The target is the GCN5-related N-acetyl-transferase of Agrococcus jejuensis.

Target sequence: MRSHPSPPDGTTDAADSRQPLVSRRAPPYPGCMSESPEVEIVDAAEQGRFELRVGGELVSFVDYADHDGRRAFPHTQTYPEFGGRGYGTQVVRAALDEAVAAGRSVVPSCPFVRAVVQQHPAEYGALVA

Starting binder: NNRRKMKKMKKLLEKLKKTKDPKEFQQLQMDLFQEWLEMIEEYGDERLRKLLNKAVDGADMDRKAWARIAEEFLDVLEEVMDEQ

This is the structural model for those sequences.
């Protein structure tokens, strides 16, 4: 029963305590007539990485490690089955945007991260001083 | 010593085109990105920057298509070096 007059409870929902930094619907694929799955980017601090998920599935991430007051980004990954959609750039930019907002210094040890910094020097160049 | 760096990049590209290991492919992409960033810093040429941006935007694209961007980068780099 759902019972009856009852009442459950209430209570605490099973809420995920991580808050996404970015949550929006992915653009439709060519030929797609329906809504696309939601893109979420979260700071997964317990894993030391920013994660991009589509429909809940991990699609791309950028690892980080903090050392001597600087945030290094040594490794990125986008899984090949999700290719062609720019997810690697999206998760890297989310991590760099957070670094800007937090006033961080950054070491872009991953060459892909460094290439993204060079793509947007006005936004990110000051991070790599 | 840029001709030596060009030969290194050509060897990396040949390995990238042959490998069947996805982890090796990604590492070779990163090695090429690192070399290309150094060349862009040295020459400051906008043609090279546009190709880097294309390779970054398509880093997860079809492997043959990505290799074609990398081939184009090396061709343009040779032209840039010859213009010096």
């Amino acid at each position: 029963m759902r019972s009856h007059p009852s009442p459950p409870d209430g209570t605490t929902d099973a809420a995920d305590s991580r808050q996404p930094l970015v949550s929006r619907r992915a653009p439709p694929y060519p030929g797609c007539m329906s809504e696309s799955p939601e893109v979420e980017i979260v700071d997964a601090a317990e894993q030391g990485r920013f994660e991009l998920r589509v429909g809940g599935e991990l699609v791309s991430f950028v690892d980080y490690a903090d050392h001597d007051g600087r945030r290094a980004f040594p490794h990125t990954q986008t899984y090949p089955e999700f290719g062609g959609r720019g997810y690697g750039t999206q998760v890297v930019r989310a991590a760099l945007d957070e670094a800007v907002a937090a006033g961080r210094s950054v070491v872009p040890s991953c060459p892909f991260v460094r290439a993204v910094v060079q793509q947007h020097p006005a936004e990110y160049g000051a991070l790599v001083a | 010593n840029n001709r030596r760096k060009m030969k290194k990049m050509k060897k990396l590209l040949e390995k990238l085109k042959k490998t069947k290991d996805p982890k090796e492919f990604q590492q070779l992409q990163m090695d090429l990105f690192q070399e290309w960033l150094e060349m862009i810093e040295e020459y400051g040429d906008e043609r090279l920057r546009k190709l880097l941006n294309k390779a970054v935007d398509g880093a997860d694209m079809d492997r043959k298509a990505w290799a074609r961007i990398a081939e184009e980068f090396l061709d343009v780099l040779e032209e840039v070096m010859d213009e010096q």

All structures and binding effects here are computed predictions, not laboratory measurements.

## Mutant 1

Problem: Binder Asn53 rests against target Gln119; Leu74 has no steady target contact. After Asn53Ser/Leu74Val, how well is the binder predicted to bind?

Solution: Probably better than the start, making this the reference. Ser53 adds hydrogen bonding to Gln119, and binder Phe33 gains target Ala115. Either swap could be responsible.

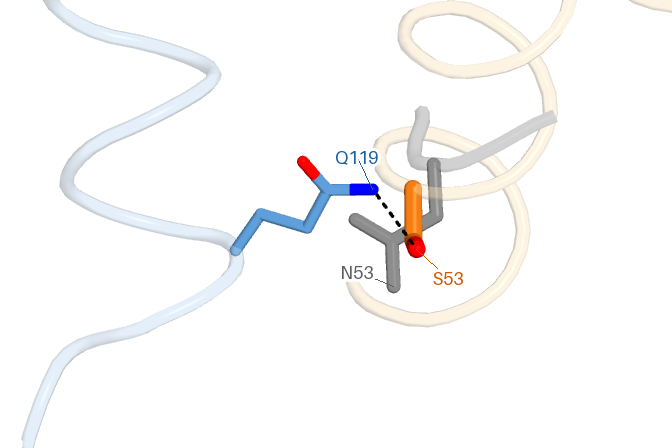
Asn53Ser beside Gln119, with the old side chain gray, the new orange and target residues blue. In every panel, a dashed line is a polar contact in that particular model; the discussion ignores those that don't recur across predictions.

## Mutant 2

Problem: Binder Phe33 lies against target Pro111, Phe112 and Ala115; Glu38 makes no lasting contact. Would Phe33Gly/Glu38Lys be expected to bind less well than the reference?

Solution: Yes, much weaker binding is predicted, with no reliable docked structure. Removing the ring probably leaves a hole against this hydrophobic patch.

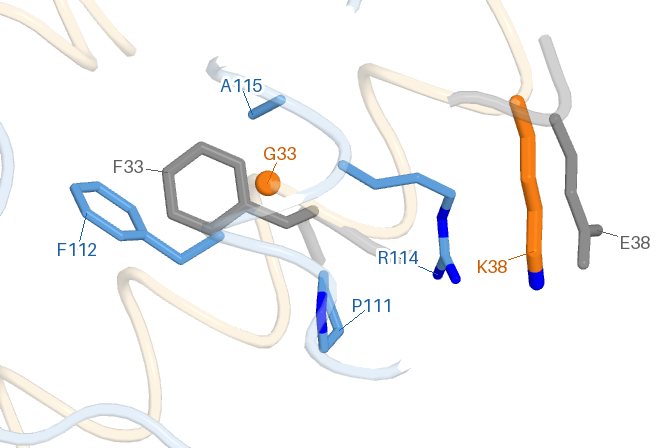
Phe33Gly/Glu38Lys near target Pro111, Phe112, Arg114 and Ala115.

## Mutant 3

Problem: Besides Phe33 on its patch, binder loop residue Asp60 touches target Thr78, Gly83 and Gly84, and Met61 grazes Gly84. Is predicted binding better after Phe33Leu/Asp60Ile/Met61His?

Solution: No, far worse. The binder shifts: Leu33 keeps only target Phe112, while Ile60 and His61 merely brush Gly84. Both sites seem to lose their fit.

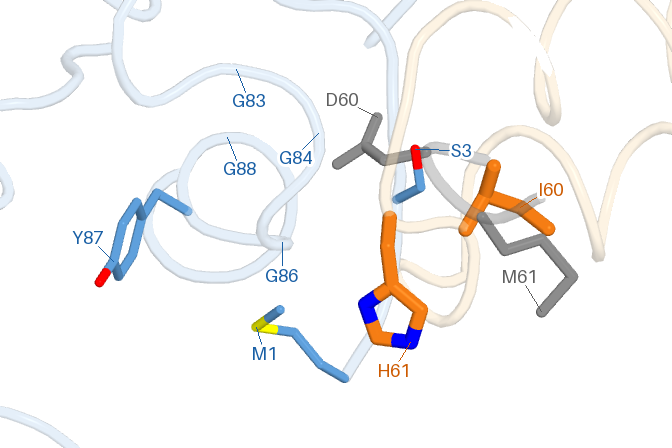
Asp60Ile/Met61His near target Gly83, Gly84 and Gly86.

## Mutant 4

Problem: In binder helix 3, Ser53 hydrogen-bonds to target Gln119; Arg49 and Gly58 lack steady contacts. Would modelled binding be better or worse after Arg49Gln/Ser53Asn/Gly58Val?

Solution: Better, and this becomes the reference. Gln49 bonds to target Gln118's backbone, while binder Asp60 and Met61 engage target Arg85. These gains may explain it; serine at 53 is evidently dispensable.

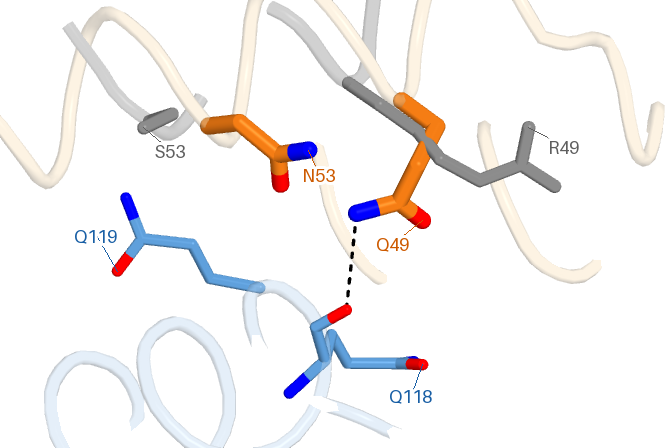
Ser53Asn/Arg49Gln beside target Gln118 and Gln119.

## Mutant 5

Problem: Binder Lys23 grazes target Pro80, Phe33 covers its patch, and Val56 meets target Ala115 and Gln119. Is Lys23Ala/Phe33Trp/Val56Leu predicted to hold on more tightly?

Solution: Seemingly not; its grip loosens greatly, and its placement is uncertain. The larger side chains may crowd the target's helix.

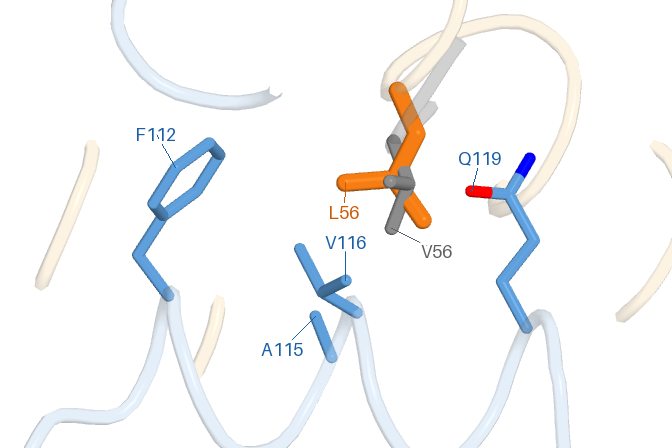
Val56Leu near target Phe112, Ala115, Val116 and Gln119.

## Mutant 6

Problem: Binder Gln26 bonds to target Thr78's backbone, and Asp60 to the target backbone at Gly84, Arg85, Gly86 and Gly88. After Gln26His/Asp60Leu, what binding is expected?

Solution: Probably weaker than before. His26 bonds to target Thr76 instead, and Leu60 leans on target Thr78 and Phe112. Hydrophobic contact apparently cannot replace the lost hydrogen bonds.

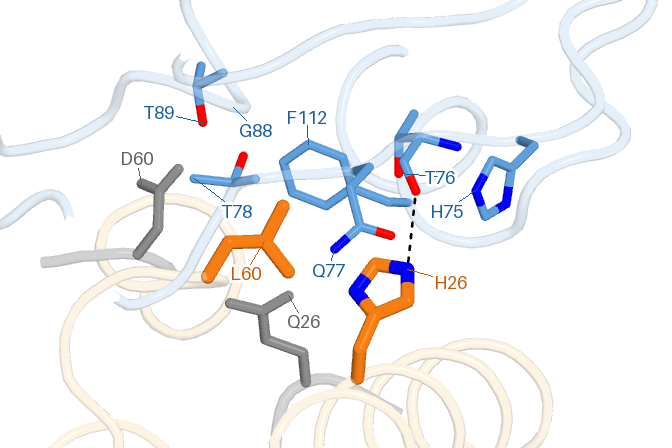
Asp60Leu/Gln26His near target Thr76, Thr78 and Phe112.

## Mutant 7

Problem: Binder Lys23 skims target Pro80, and Phe33 spans target Pro111, Phe112 and Ala115. Would Lys23Ser/Phe33Ala be expected to bind less well than the reference?

Solution: Yes, far less well. Ala33 scarcely reaches Pro111, Ser23 loses touch, and binder Gln26 loses its bond. A methyl group seems too small for the patch.

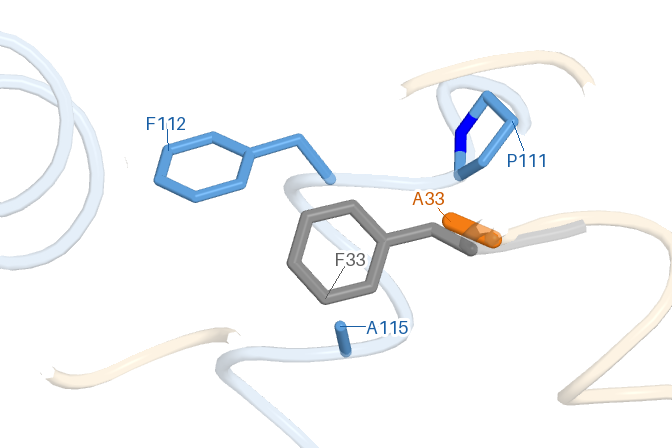
Phe33Ala facing target Pro111, Phe112 and Ala115.

## Mutant 8

Problem: Binder Trp36 (helix 2) and Trp66 (helix 4) have no steady target contact. Is predicted binding better after Trp36Phe/Trp66Phe?

Solution: Better, yes; this is the new reference. Neither phenylalanine engages the target, though binder Gln49 moves its bond to target Gln118's side chain. The contacts explain little; the binder's internal packing may have changed.

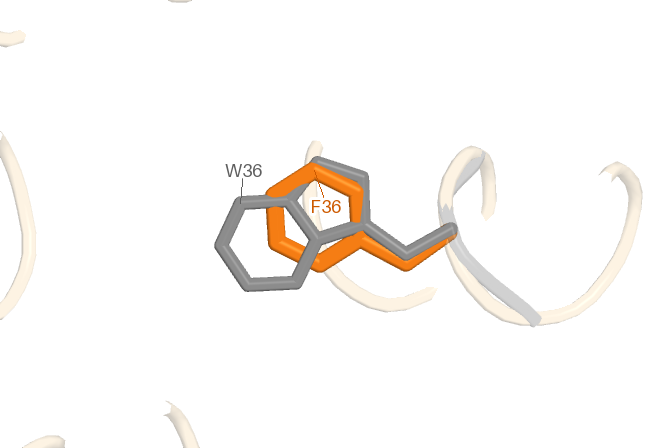
Trp36Phe, with no target residue near enough to draw.

## Mutant 9

Problem: Binder Phe33 sits on its patch, and Asp57 hydrogen-bonds to target Gln119. Would computed binding be better or worse after Phe33Ile/Asp57Glu?

Solution: Much worse, apparently. Ile33 retains only target Pro111, and the longer Glu57 loses the bond. A branched side chain probably covers less than a flat ring.

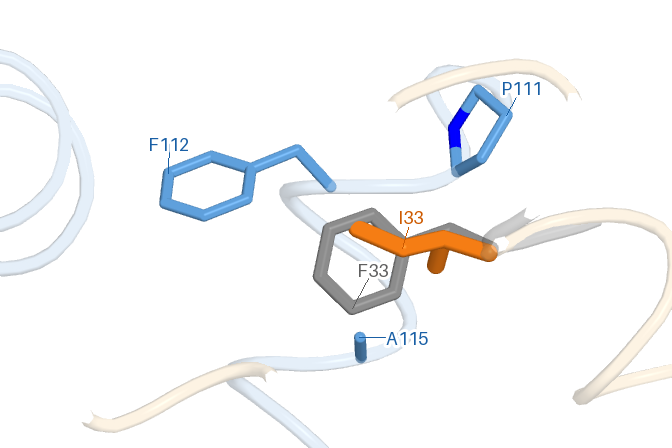
Phe33Ile facing target Pro111, Phe112 and Ala115.

## Mutant 10

Problem: Binder Asp57 bonds to target Gln119, and Met61 lies along target Arg85. Is Asp57Asn/Met61Leu expected to grip more tightly?

Solution: Seemingly not; it holds far more loosely, with no dependable placement. Aspartate's charge or methionine's flexibility may matter, but the two cannot be separated.

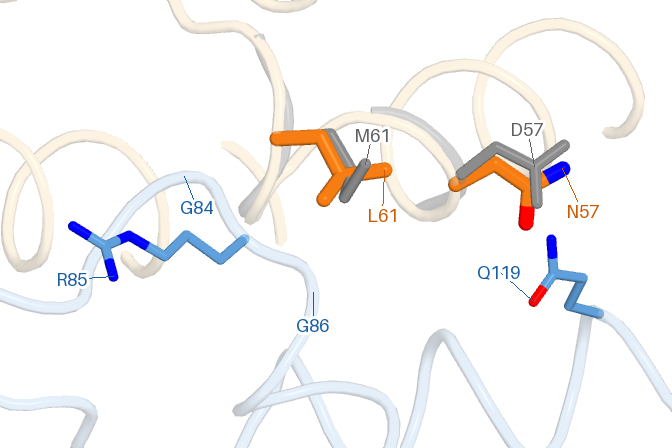
Met61Leu/Asp57Asn laid onto the reference's pose, near target Arg85 and Gln119.

## Mutant 11

Problem: Binder Gln49 bonds to target Gln118, and Phe33 covers the hydrophobic patch. After Phe33Ile/Gln49Phe, how good is predicted binding?

Solution: Probably far poorer. Phe49 touches Gln118 but cannot hydrogen-bond, Ile33 again keeps only target Pro111, and binder Leu52 and Val56 leave target Ala115. The ring at 33 may support neighbouring contacts too.

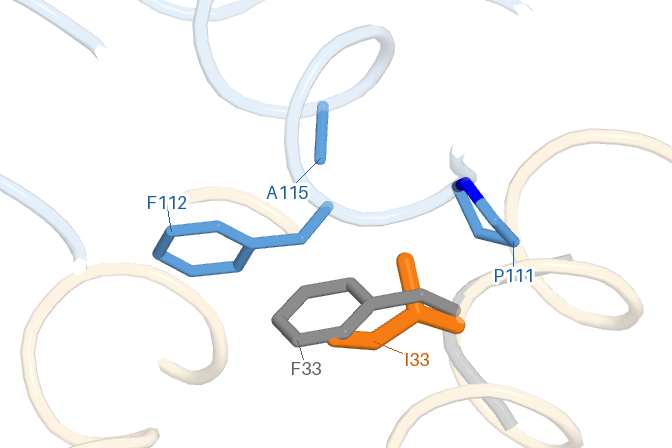
Phe33Ile beside target Pro111, Phe112 and Ala115.

## Mutant 12

Problem: Binder Gln34 touches target Pro111, and Asp60's hydrogen bonds now run from target Gly84 to Thr89. Would Gln34Leu/Asp60Gln be expected to bind less well than the reference?

Solution: Yes, far weaker binding is predicted. Leu34 keeps Pro111, but Gln60 touches target Thr78 and bonds only to Gly84. A longer, neutral side chain probably suits the backbone NH groups at the start of this target helix poorly.

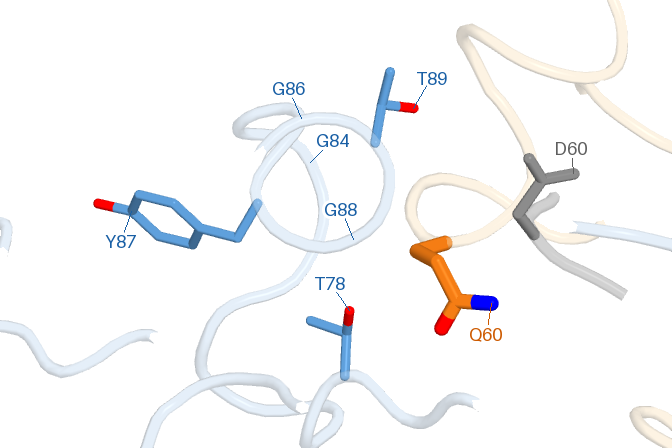
Asp60Gln near target Thr78, Gly84, Gly88 and Thr89.

## Mutant 13

Problem: Binder Ile40 grazes target Gln118, and Asp60 holds the target's glycine-rich loop. Is modelled binding better after Ile40Lys/Asp60Glu?

Solution: No, it is worse. Lys40 still only grazes. Glu60 bonds to target Thr78, Gly84, Gly86, Tyr87 and Gly88 but misses Thr89, and binder Gln49 and Met61 lose their contacts. Keeping the charge may preserve much of the network, while the extra length displaces it.

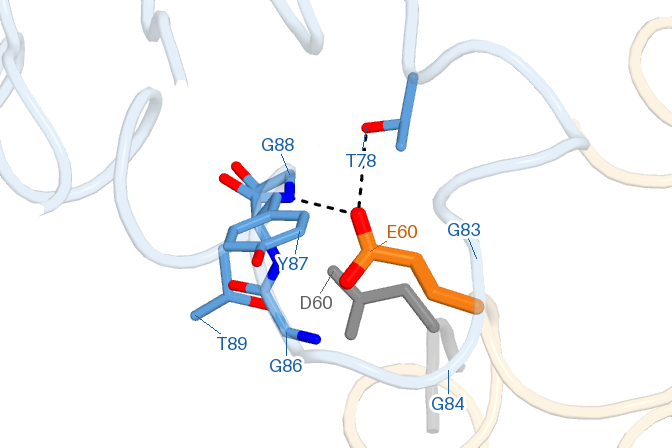
Asp60Glu near target Thr78, Gly86, Tyr87 and Gly88.

## Mutant 14

Problem: Binder Leu37 contacts target Pro111, Arg114 and Gln118; Ile40 brushes Gln118; Asn53 bonds to target Gln119. Would predicted binding be better or worse after Leu37Phe/Ile40Tyr/Asn53Leu?

Solution: Far worse, apparently, with no trustworthy complex. The added rings may not fit against the target's helix, and position 53 loses its polar side chain.

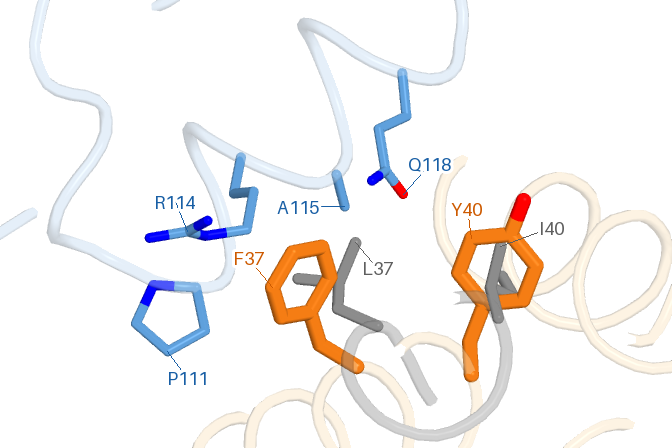
Leu37Phe/Ile40Tyr near target Pro111, Arg114, Ala115 and Gln118.

## Mutant 15

Problem: Binder Val56 meets target Ala115 and Gln119, Ala59 skims target Phe112, and Asp60 holds the loop. Is Val56Ile/Ala59Gly/Asp60His predicted to hold on more tightly?

Solution: Seemingly not; its grip weakens sharply, and its position is unresolved. Losing the carboxylate is one plausible cause, and glycine may also loosen binder helix 3.

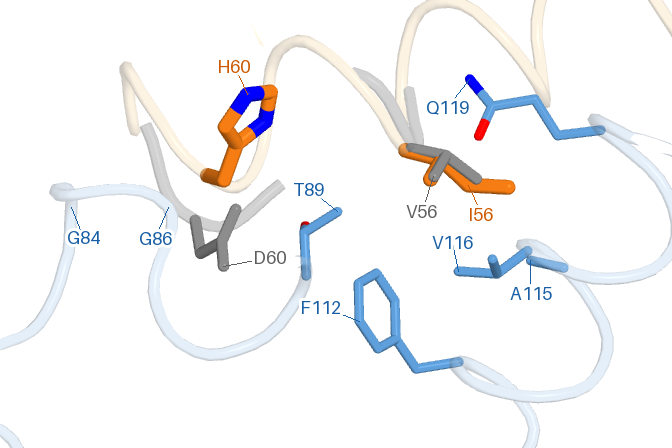
Asp60His/Val56Ile laid onto the reference's pose, near target Gly86, Thr89, Ala115 and Gln119.

## Mutant 16

Problem: Binder Phe33 and Gln34 share target Pro111, with the ring also reaching target Phe112 and Ala115. After Phe33Met/Gln34Val, what binding is expected?

Solution: Probably much weaker. Val34 keeps Pro111, but Met33 touches only Phe112. Hydrophobicity without the ring's shape seems insufficient.

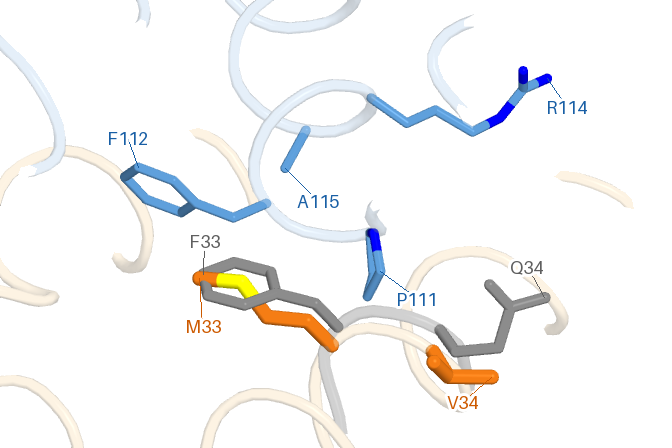
Phe33Met/Gln34Val near target Pro111, Phe112 and Ala115.

## Mutant 17

Problem: Binder Leu37 rests on the target's Pro111–Gln118 helix, while Asp60 and Met61 engage its loop. Would Leu37Trp/Asp60Thr/Met61Leu be expected to bind less well than the reference?

Solution: Yes, far weaker binding is predicted, and no convincing arrangement emerges. Tryptophan may be too bulky, and threonine lacks aspartate's charge.

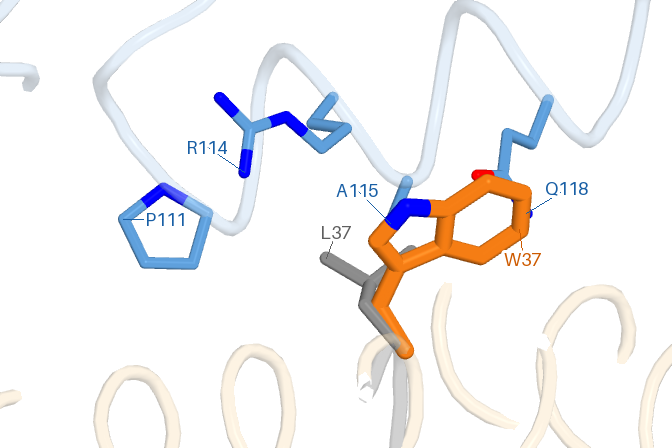
Leu37Trp laid onto the reference's pose, near target Pro111, Arg114 and Gln118.

## Mutant 18

Problem: Binder Val56 sits against target Ala115 and Gln119, and Asp60 bonds to the loop. Is computed binding better after Val56Tyr/Asp60Ser?

Solution: No, far worse, with no reliable docking. Tyrosine may overfill valine's space, and a hydroxyl probably cannot stand in for a carboxylate.

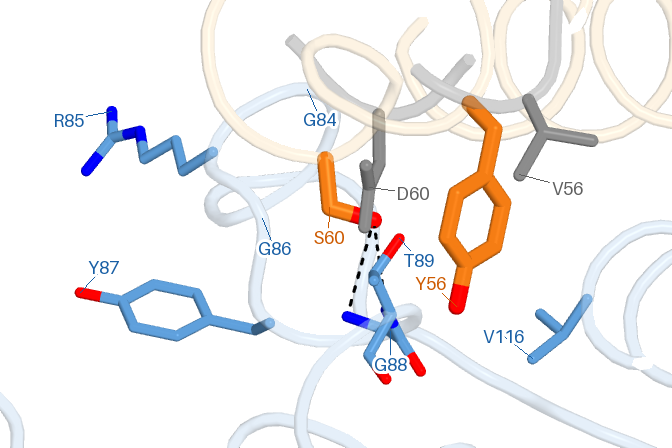
Asp60Ser/Val56Tyr near target Gly86, Gly88, Thr89 and Val116.

## Mutant 19

Problem: Binder Pro22 touches target Pro80, Met30 touches target Phe112, and Ile40 grazes target Gln118. Would predicted binding be better or worse after Pro22Tyr/Met30Lys/Ile40Met?

Solution: Neither; it should be similar, so the reference stays. Tyr22 bonds to target Gly84's backbone and Lys30 to target Thr76's, while Met40 settles against Gln118. Losses, including the Phe112 contact, may offset these gains.

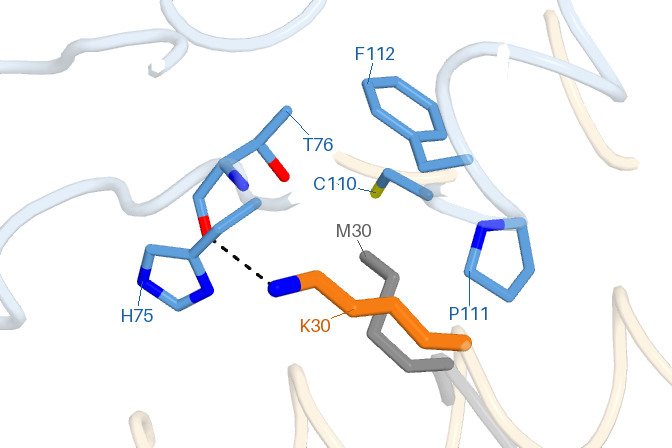
Met30Lys near target Thr76, Cys110, Pro111 and Phe112.

## What the target wants

The best design is mutant 8, predicted to bind far better than the start. It carries Trp36Phe/Arg49Gln/Gly58Val/Trp66Phe/Leu74Val, with Asn53 restored.

Final binder: NNRRKMKKMKKLLEKLKKTKDPKEFQQLQMDLFQEFLEMIEEYGDERLQKLLNKAVDVADMDRKAFARIAEEFVDVLEEVMDEQ

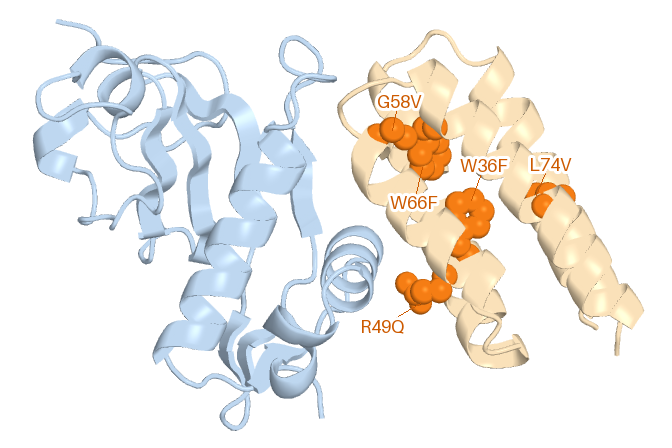
The final complex, target pale blue and binder pale orange, with side chains that differ from the start as orange spheres.

Every mutant combines swaps, so lessons about single positions are inferences. The predictions favor two anchors on the binder. One is Phe33, a flat ring across target Pro111, Phe112 and Ala115. The other is Asp60, a short, negatively charged residue bonding to the target's glycine-rich loop and the helix start at Gly88 and Thr89. Every mutant replacing either is predicted to bind less well.

Around them, the predictions favor modest hydrophobic side chains at binder Leu37, Leu52 and Val56, with Met61 against target Arg85. Polar binder residues complete the interface: Gln26 for target Thr78, Gln49 for target Gln118, and Asn53 and Asp57 for target Gln119. Binder positions 22, 30 and 40 appear more tolerant, and changes away from the contact surface feature in every predicted gain.

The predictions argue against replacing either anchor, enlarging binder positions 37 or 56, and trading the polar contacts for hydrophobic ones.